Client: The target is a bacterial Fic protein (filamentation induced by cAMP): MTPPTHPFISAGVASWVEQVNQFGGALADGTLGVADIPEALARIHVDFERLHPFIDGNGRTGRLLLNLVLTRLGWPPIVIFKEQRRRYLKALDRADHDDLGPLAELLARSVVDNLHRLIPNIAGPAKYVPLEALADEEFSLAALKQAAGRGRLEAIIGTDGRYRSSRAALETYRAKYWRG

My starting design is a 93-residue minibinder: SEEEEAELKAQLEEVQKAFNELIDALLKSLNGEVDRKEIREKLSRFDEAVEKFLILLKKQGRSHIKEIFELLIMLLKVYPLLLKIIRKRRASQ

Computed backbone of the complex, before any changes:
Amino acid sequence: MTPPTHPFISAGVASWVEQVNQFGGALADGTLGVADIPEALARIHVDFERLHPFIDGNGRTGRLLLNLVLTRLGWPPIVIFKEQRRRYLKALDRADHDDLGPLAELLARSVVDNLHRLIPNIAGPAKYVPLEALADEEFSLAALKQAAGRGRLEAIIGTDGRYRSSRAALETYRAKYWRG
Amino acid sequence: SEEEEAELKAQLEEVQKAFNELIDALLKSLNGEVDRKEIREKLSRFDEAVEKFLILLKKQGRSHIKEIFELLIMLLKVYPLLLKIIRKRRASQ
């Protein structure tokens, strides 16, 4: 992309890059605590949006750069969903007027949601669901309960006292106890 | 309201309890043989507690930034330990 050159935009981008480098350094050497990261990310994001170094409308480039920062932290990227768009734009406006709280909270909620979805999948092949969700014409609920109780179907007991298992566990059970 | 804040705080305590049990299980597996079944059980309980907390959070219209940050800290501690467990398993194969 080759935007029209504007002296204040070039100087602003250089300053912003230094801000991001200082953030990375502070995180790497431990001077920035985990609890401070959402507000720091909010500051970085709103400062980029103030620059408008590219004509892209609605802050798409700024969000892409925020996700690159998150990726360098080893975190999954975030998505601002359509129904969150009004809240996001309002949070940006408040941050532009030196109230970073709403934007910091929105970013923190987004990272929490992504980590919450990602963490169970990292540790195992599939999400654990109630046996009722796994039952079908091939494997009745009663058969699944019996297999779980005997230890043939890998299962856990949820907080409601009911068995939970996964599609991956069911496929392992089918493969081990069926010849085709 | 006071009842809503108390309910949210109580659920955050349940998340903290499940987090502590999960961290203990992860550390045991890092210091010895990996116990995949225990980790999956503790992780499922932690995930369930977090889900209930997030549901309560959505019902309330005010900011709960402190509680969100506490949850974020717990998740950020769990994530790298899980990655270390996966690497340990691969190295032992």

Where is the site?

Consultant: It spans the target's helical stretches V34 to P38 and A104 to A123, loop residues such as W75 and Y128, and a strand and loop region between E154 and R164. The starting design has no reliable pose on the target. Every structure and binding effect here is a computed estimate, not a measurement.

Client: I'm deciding whether to order L76→N. Is it predicted to bind better or worse than the start?

Consultant: Worse; predicted binding drops. The mutation puts a polar amide in place of a hydrophobic side chain in the binder's helix 3. Neither version docks convincingly, so contacts can't explain it. The start remains the running best.

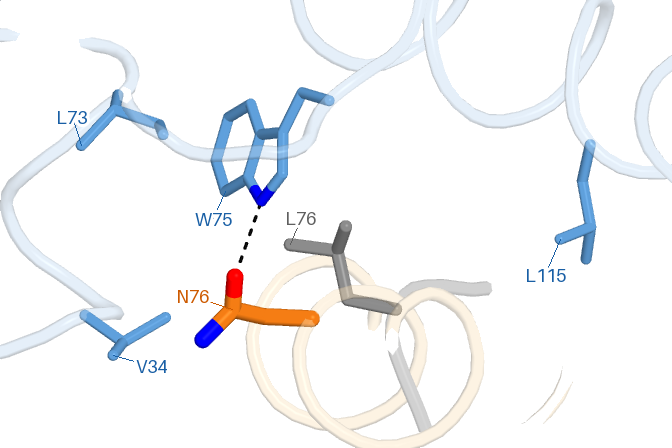
L76→N near target W75 and L115, with the old side chain gray, the new one orange and target residues blue. The close-ups each come from a single predicted structure, whose polar contacts are dashed; only those that persist from model to model count as bonds in the text.

Client: Is I86→V an upgrade?

Consultant: Yes, a predicted upgrade. A credible pose appears, with V86, late in helix 3, resting against target I122. The smaller hydrophobic side chain may fit more easily, though there is no trustworthy earlier pose to compare. This becomes the running best.

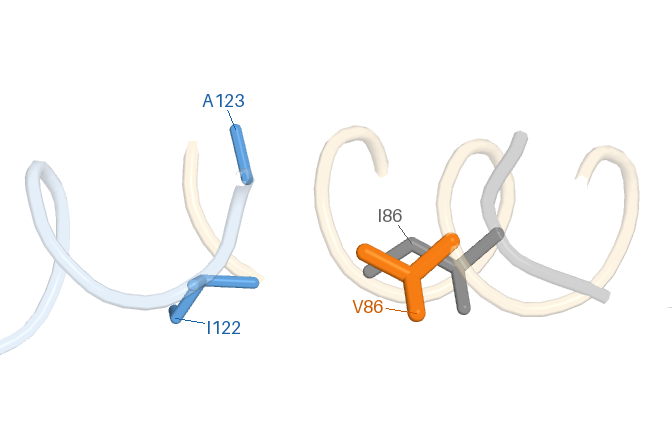
I86→V with target I122 and A123.

Client: Is L71→G an improvement or a regression?

Consultant: A large predicted regression. L71 in helix 3 lies against target V112, and with glycine the pose becomes uncertain. Glycine removes the side chain and favors helices poorly, and either could be the cause.

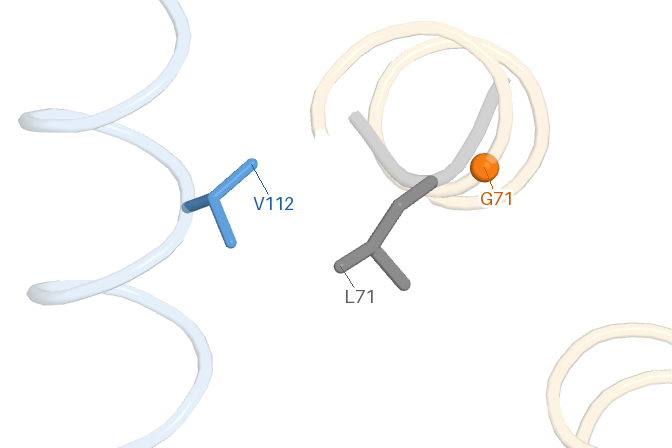
L71→G, overlaid on the earlier pose, with target V112.

Client: Describe the change in predicted affinity from E51→S + L75→D.

Consultant: Predicted affinity falls sharply. E51 in helix 2 meets target H116, while L75 in helix 3 covers target V112, L115 and I119. The variant has no dependable pose. Burying aspartate's charge on that hydrophobic patch is a plausible cause, but this step doesn't separate the mutations.

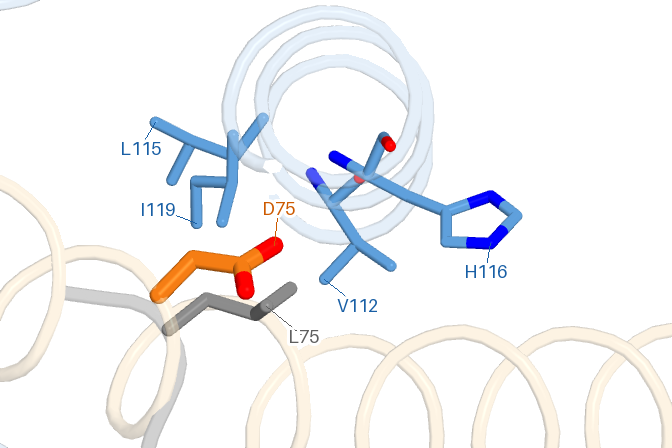
L75→D, overlaid on the earlier pose, with target V112, L115, H116 and I119.

Client: Should I expect R62→M + L83→F to bind better or worse than the running best?

Consultant: Much worse; predicted binding drops. Binder loop residue R62 only grazes target R109, and L83 in helix 3 leans on target I122. Afterward, the binder's placement is uncertain. Phenylalanine may be too bulky there, or the loop may miss its arginine.

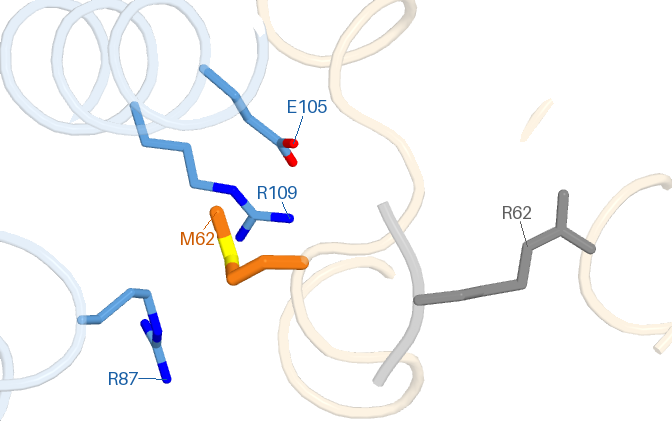
R62→M, overlaid on the earlier pose, with target E105 and R109.

Client: Is V50→P an upgrade?

Consultant: No, a large predicted downgrade. V50 sits against target H116, and the variant no longer docks reliably. Proline lacks the backbone NH needed for helical hydrogen bonding, so it probably distorts helix 2.

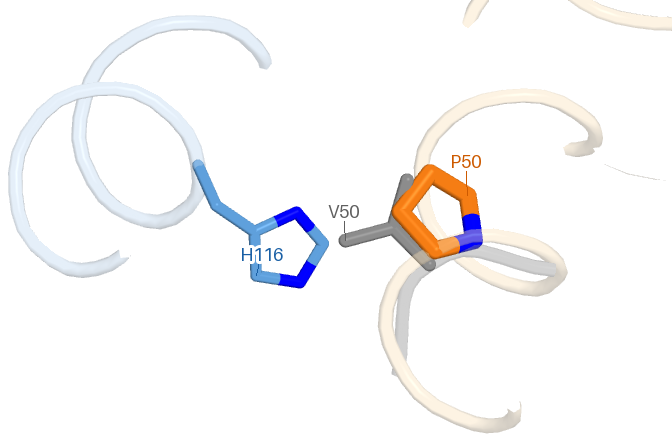
V50→P with target H116.

Client: Is R40→N + L76→E an improvement or a regression?

Consultant: Neither; it is predicted to perform on par. R40 in helix 2 contacts target Y128 and forms a salt bridge with E154, whereas N40 meets A123. L76 touches target W75 and L115, and E76 keeps only W75.

The pose shifts. Binder D47 gains a salt bridge to target R164 and S44 a hydrogen bond to K127, while binder R45 and E48 lose hydrogen bonds to I157 and T159. These changes may roughly cancel, and the running best stays.

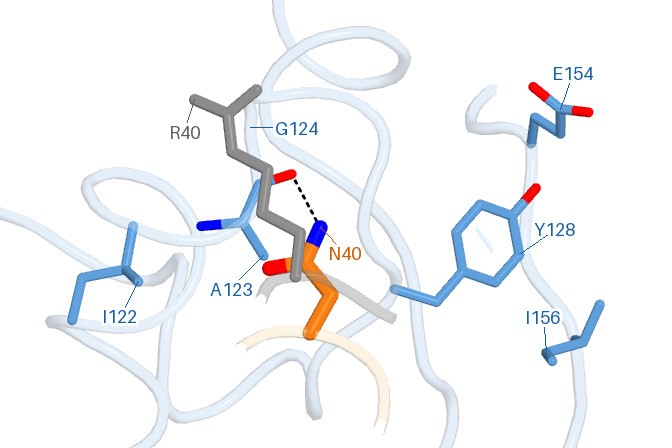
R40→N with target A123, Y128 and E154.

Client: What happens to predicted affinity with L72→I?

Consultant: It falls steeply. L72 in helix 3 nestles among target P38, A108, V111 and V112, but isoleucine gives no convincing pose. The two are equal in size, so branching next to the backbone may be what fits poorly.

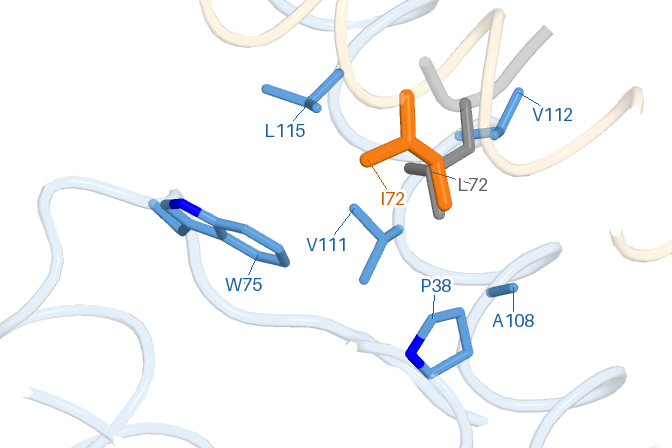
L72→I with target P38, A108, V111 and V112.

Client: I'm considering ordering F69→M + L75→Q. Better or worse?

Consultant: Far better; predicted binding improves. In helix 3, F69 contacts target P38, A104 and A108, while flexible M69 keeps P38 and turns toward V34 and A35. Q75 retains leucine's contacts with target V112, L115 and I119 and adds a hydrogen bond to the V112 backbone. Being longer than aspartate and uncharged may let glutamine suit this patch.

Binder helix 2 also gains contacts with target P120, A126 and Y128, while L72 and I73 lose P38 and A35. Neither mutation earns the credit alone, and both enter the running best.

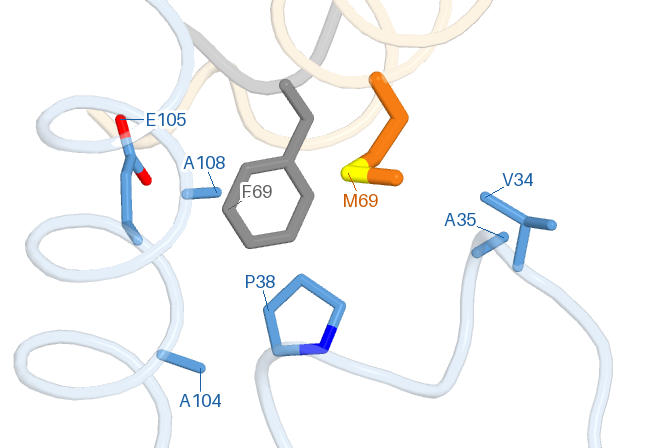
F69→M with target V34, A35, P38, A104 and A108.

Client: Is R40→Q + H64→Y + L72→G an upgrade?

Consultant: Yes, the prediction makes it an upgrade. Q40 keeps arginine's contacts with target A126 and Y128. In the binder's loop, H64 makes a backbone hydrogen bond to target E105, which Y64 merely brushes. L72, by now against target W75, V111 and V112, gives way to a glycine that just skims V112 and L115.

Binder I65 and K66 gain contacts with target A104 and A35, though L43 loses P120 and E48 loses a hydrogen bond and nears the like-charged D160. The contacts don't clearly explain the gain; less bulk at 72 might let helix 3 settle differently. All three mutations join the running best.

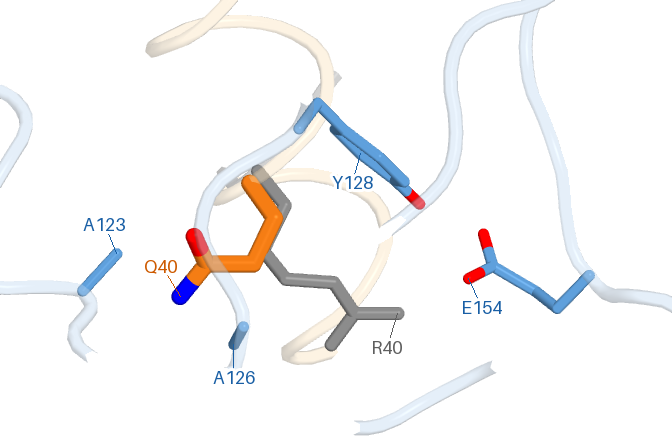
R40→Q with target A126, Y128 and E154.

Client: Is L76→N + P80→K + R87→E an improvement or a regression?

Consultant: Neither; predicted binding is about level. All three lie in helix 3. N76 keeps target W75, loses L115 and hydrogen-bonds to the G74 backbone. K80 lightly touches target G74, where proline has no lasting contact, and position 87 has none either way. Binder D47 gains a hydrogen bond to target H116, while R45 loses its bond to I157. The running best is unchanged.

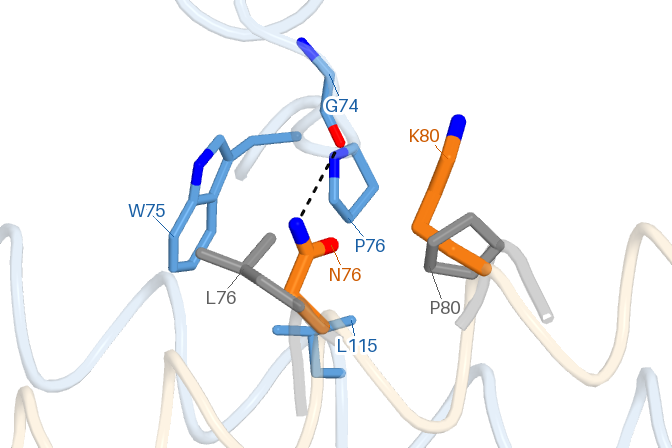
L76→N + P80→K with target G74, W75, P76 and L115.

Client: How does predicted affinity change with L76→N alone on this running best?

Consultant: It falls a long way. N76 touches target W75 and P76 but gives up L115, and the pose moves. Binder helix 2 gains contacts with target I122 while losing A126, Y128 and E154. Leucine's hydrophobic contact with L115 may help hold the binder in register.

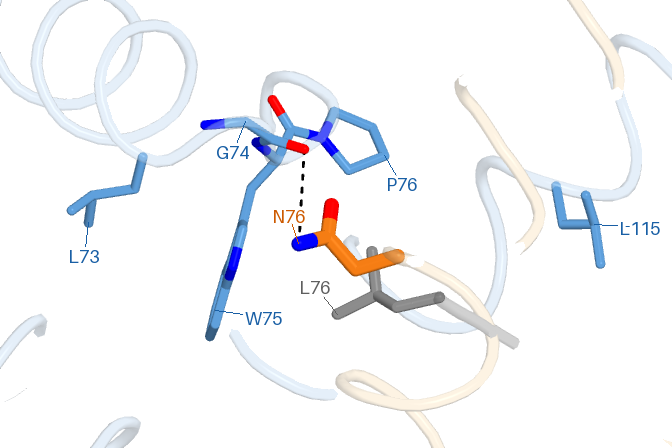
L76→N with target W75, P76 and L115.

Client: If I order I68→R, should I expect better or worse binding?

Consultant: Far worse; predicted binding drops. I68 in helix 3 fits against target A108, R109 and V112, and arginine leaves the pose unresolved. A long positive side chain probably suits neither that hydrophobic surface nor the neighboring target arginine.

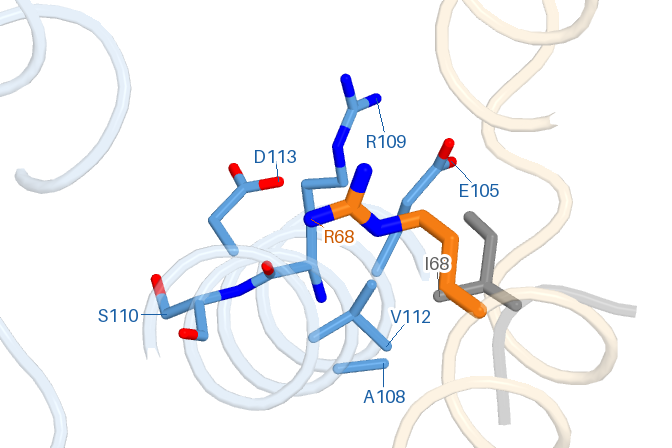
I68→R, overlaid on the earlier pose, with target A108, R109 and V112.

Client: Is R36→Q + L54→K an upgrade?

Consultant: No, a severe predicted downgrade. Both are in helix 2, where position 36 makes no persistent target contact before or after. L54 rests on target H116, whereas K54 forms a salt bridge with D113. Binder K37, Q40 and D47 lose target E154, A126 and P120, respectively. The salt bridge apparently can't repay the lost packing, although R36→Q may share the blame.

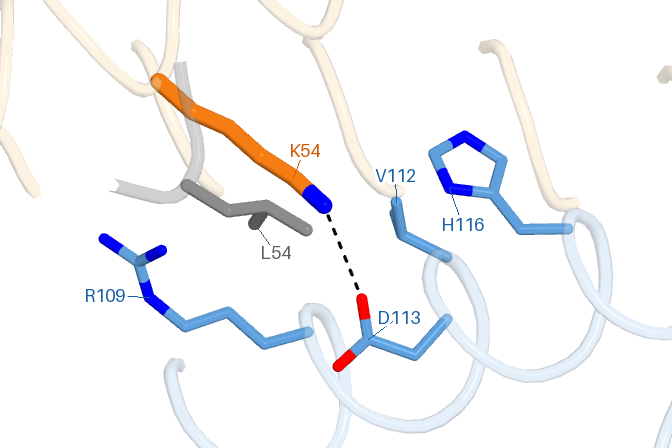
L54→K with target D113 and H116.

Client: Is L76→N + R87→E an improvement or a regression?

Consultant: A major predicted regression. N76 again keeps target W75 without L115, and position 87 still has no stable contact. The pose shifts, separating binder K37 from target E154 and R45 from I157. The variant that holds level differs only by P80→K, so that mutation appears to offset the damage, perhaps by removing a proline from helix 3.

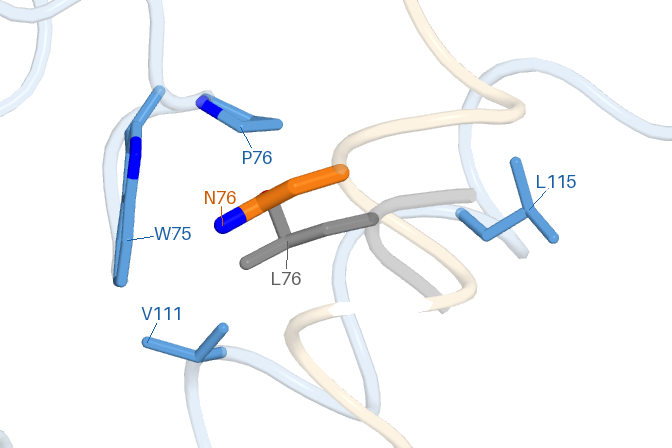
L76→N with target W75, P76 and L115.

Client: Which design is best overall?

Consultant: The one carrying R40→Q + H64→Y + F69→M + L72→G + L75→Q + I86→V. It is predicted to bind far better than the start, with a confidently modelled interface: SEEEEAELKAQLEEVQKAFNELIDALLKSLNGEVDRKEIQEKLSRFDEAVEKFLILLKKQGRSYIKEIMELGIMQLKVYPLLLKIVRKRRASQ

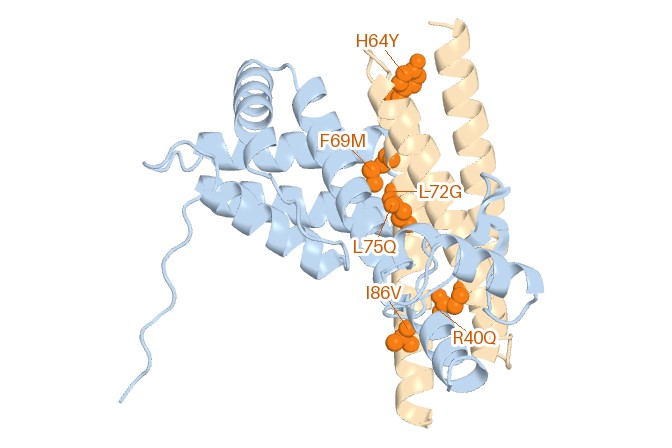
The final complex, with the target pale blue, the binder pale orange and side chains that differ from the start as orange spheres.

Client: What does this target want from a binder?

Consultant: The predictions favor a largely hydrophobic helix 3 along the target's A104 to I122 helical stretch. Binder I68 and L71 cover target V112, L76 spans W75 and L115, and V78, Y79, L82 and L83 cover the patch around I119 and I122. Flexible M69 near target V34 and P38, neutral Q75 bonding to the V112 backbone, and glycine at 72 are favored too, though only as parts of combined mutations.

On helix 2, they favor hydrophobic V50 and L54 against target H116, with polar side chains alongside. Binder E51 hydrogen-bonds to H116, S44 and E48 engage R164, and R45 and K52 bond to I157 and T159.

They disfavor proline at 50, arginine at 68, glycine at 71, isoleucine at 72, and asparagine at 76 while P80 remains. Aspartate at 75, lysine at 54 and phenylalanine at 83 are also suspect, although each appears only with another mutation.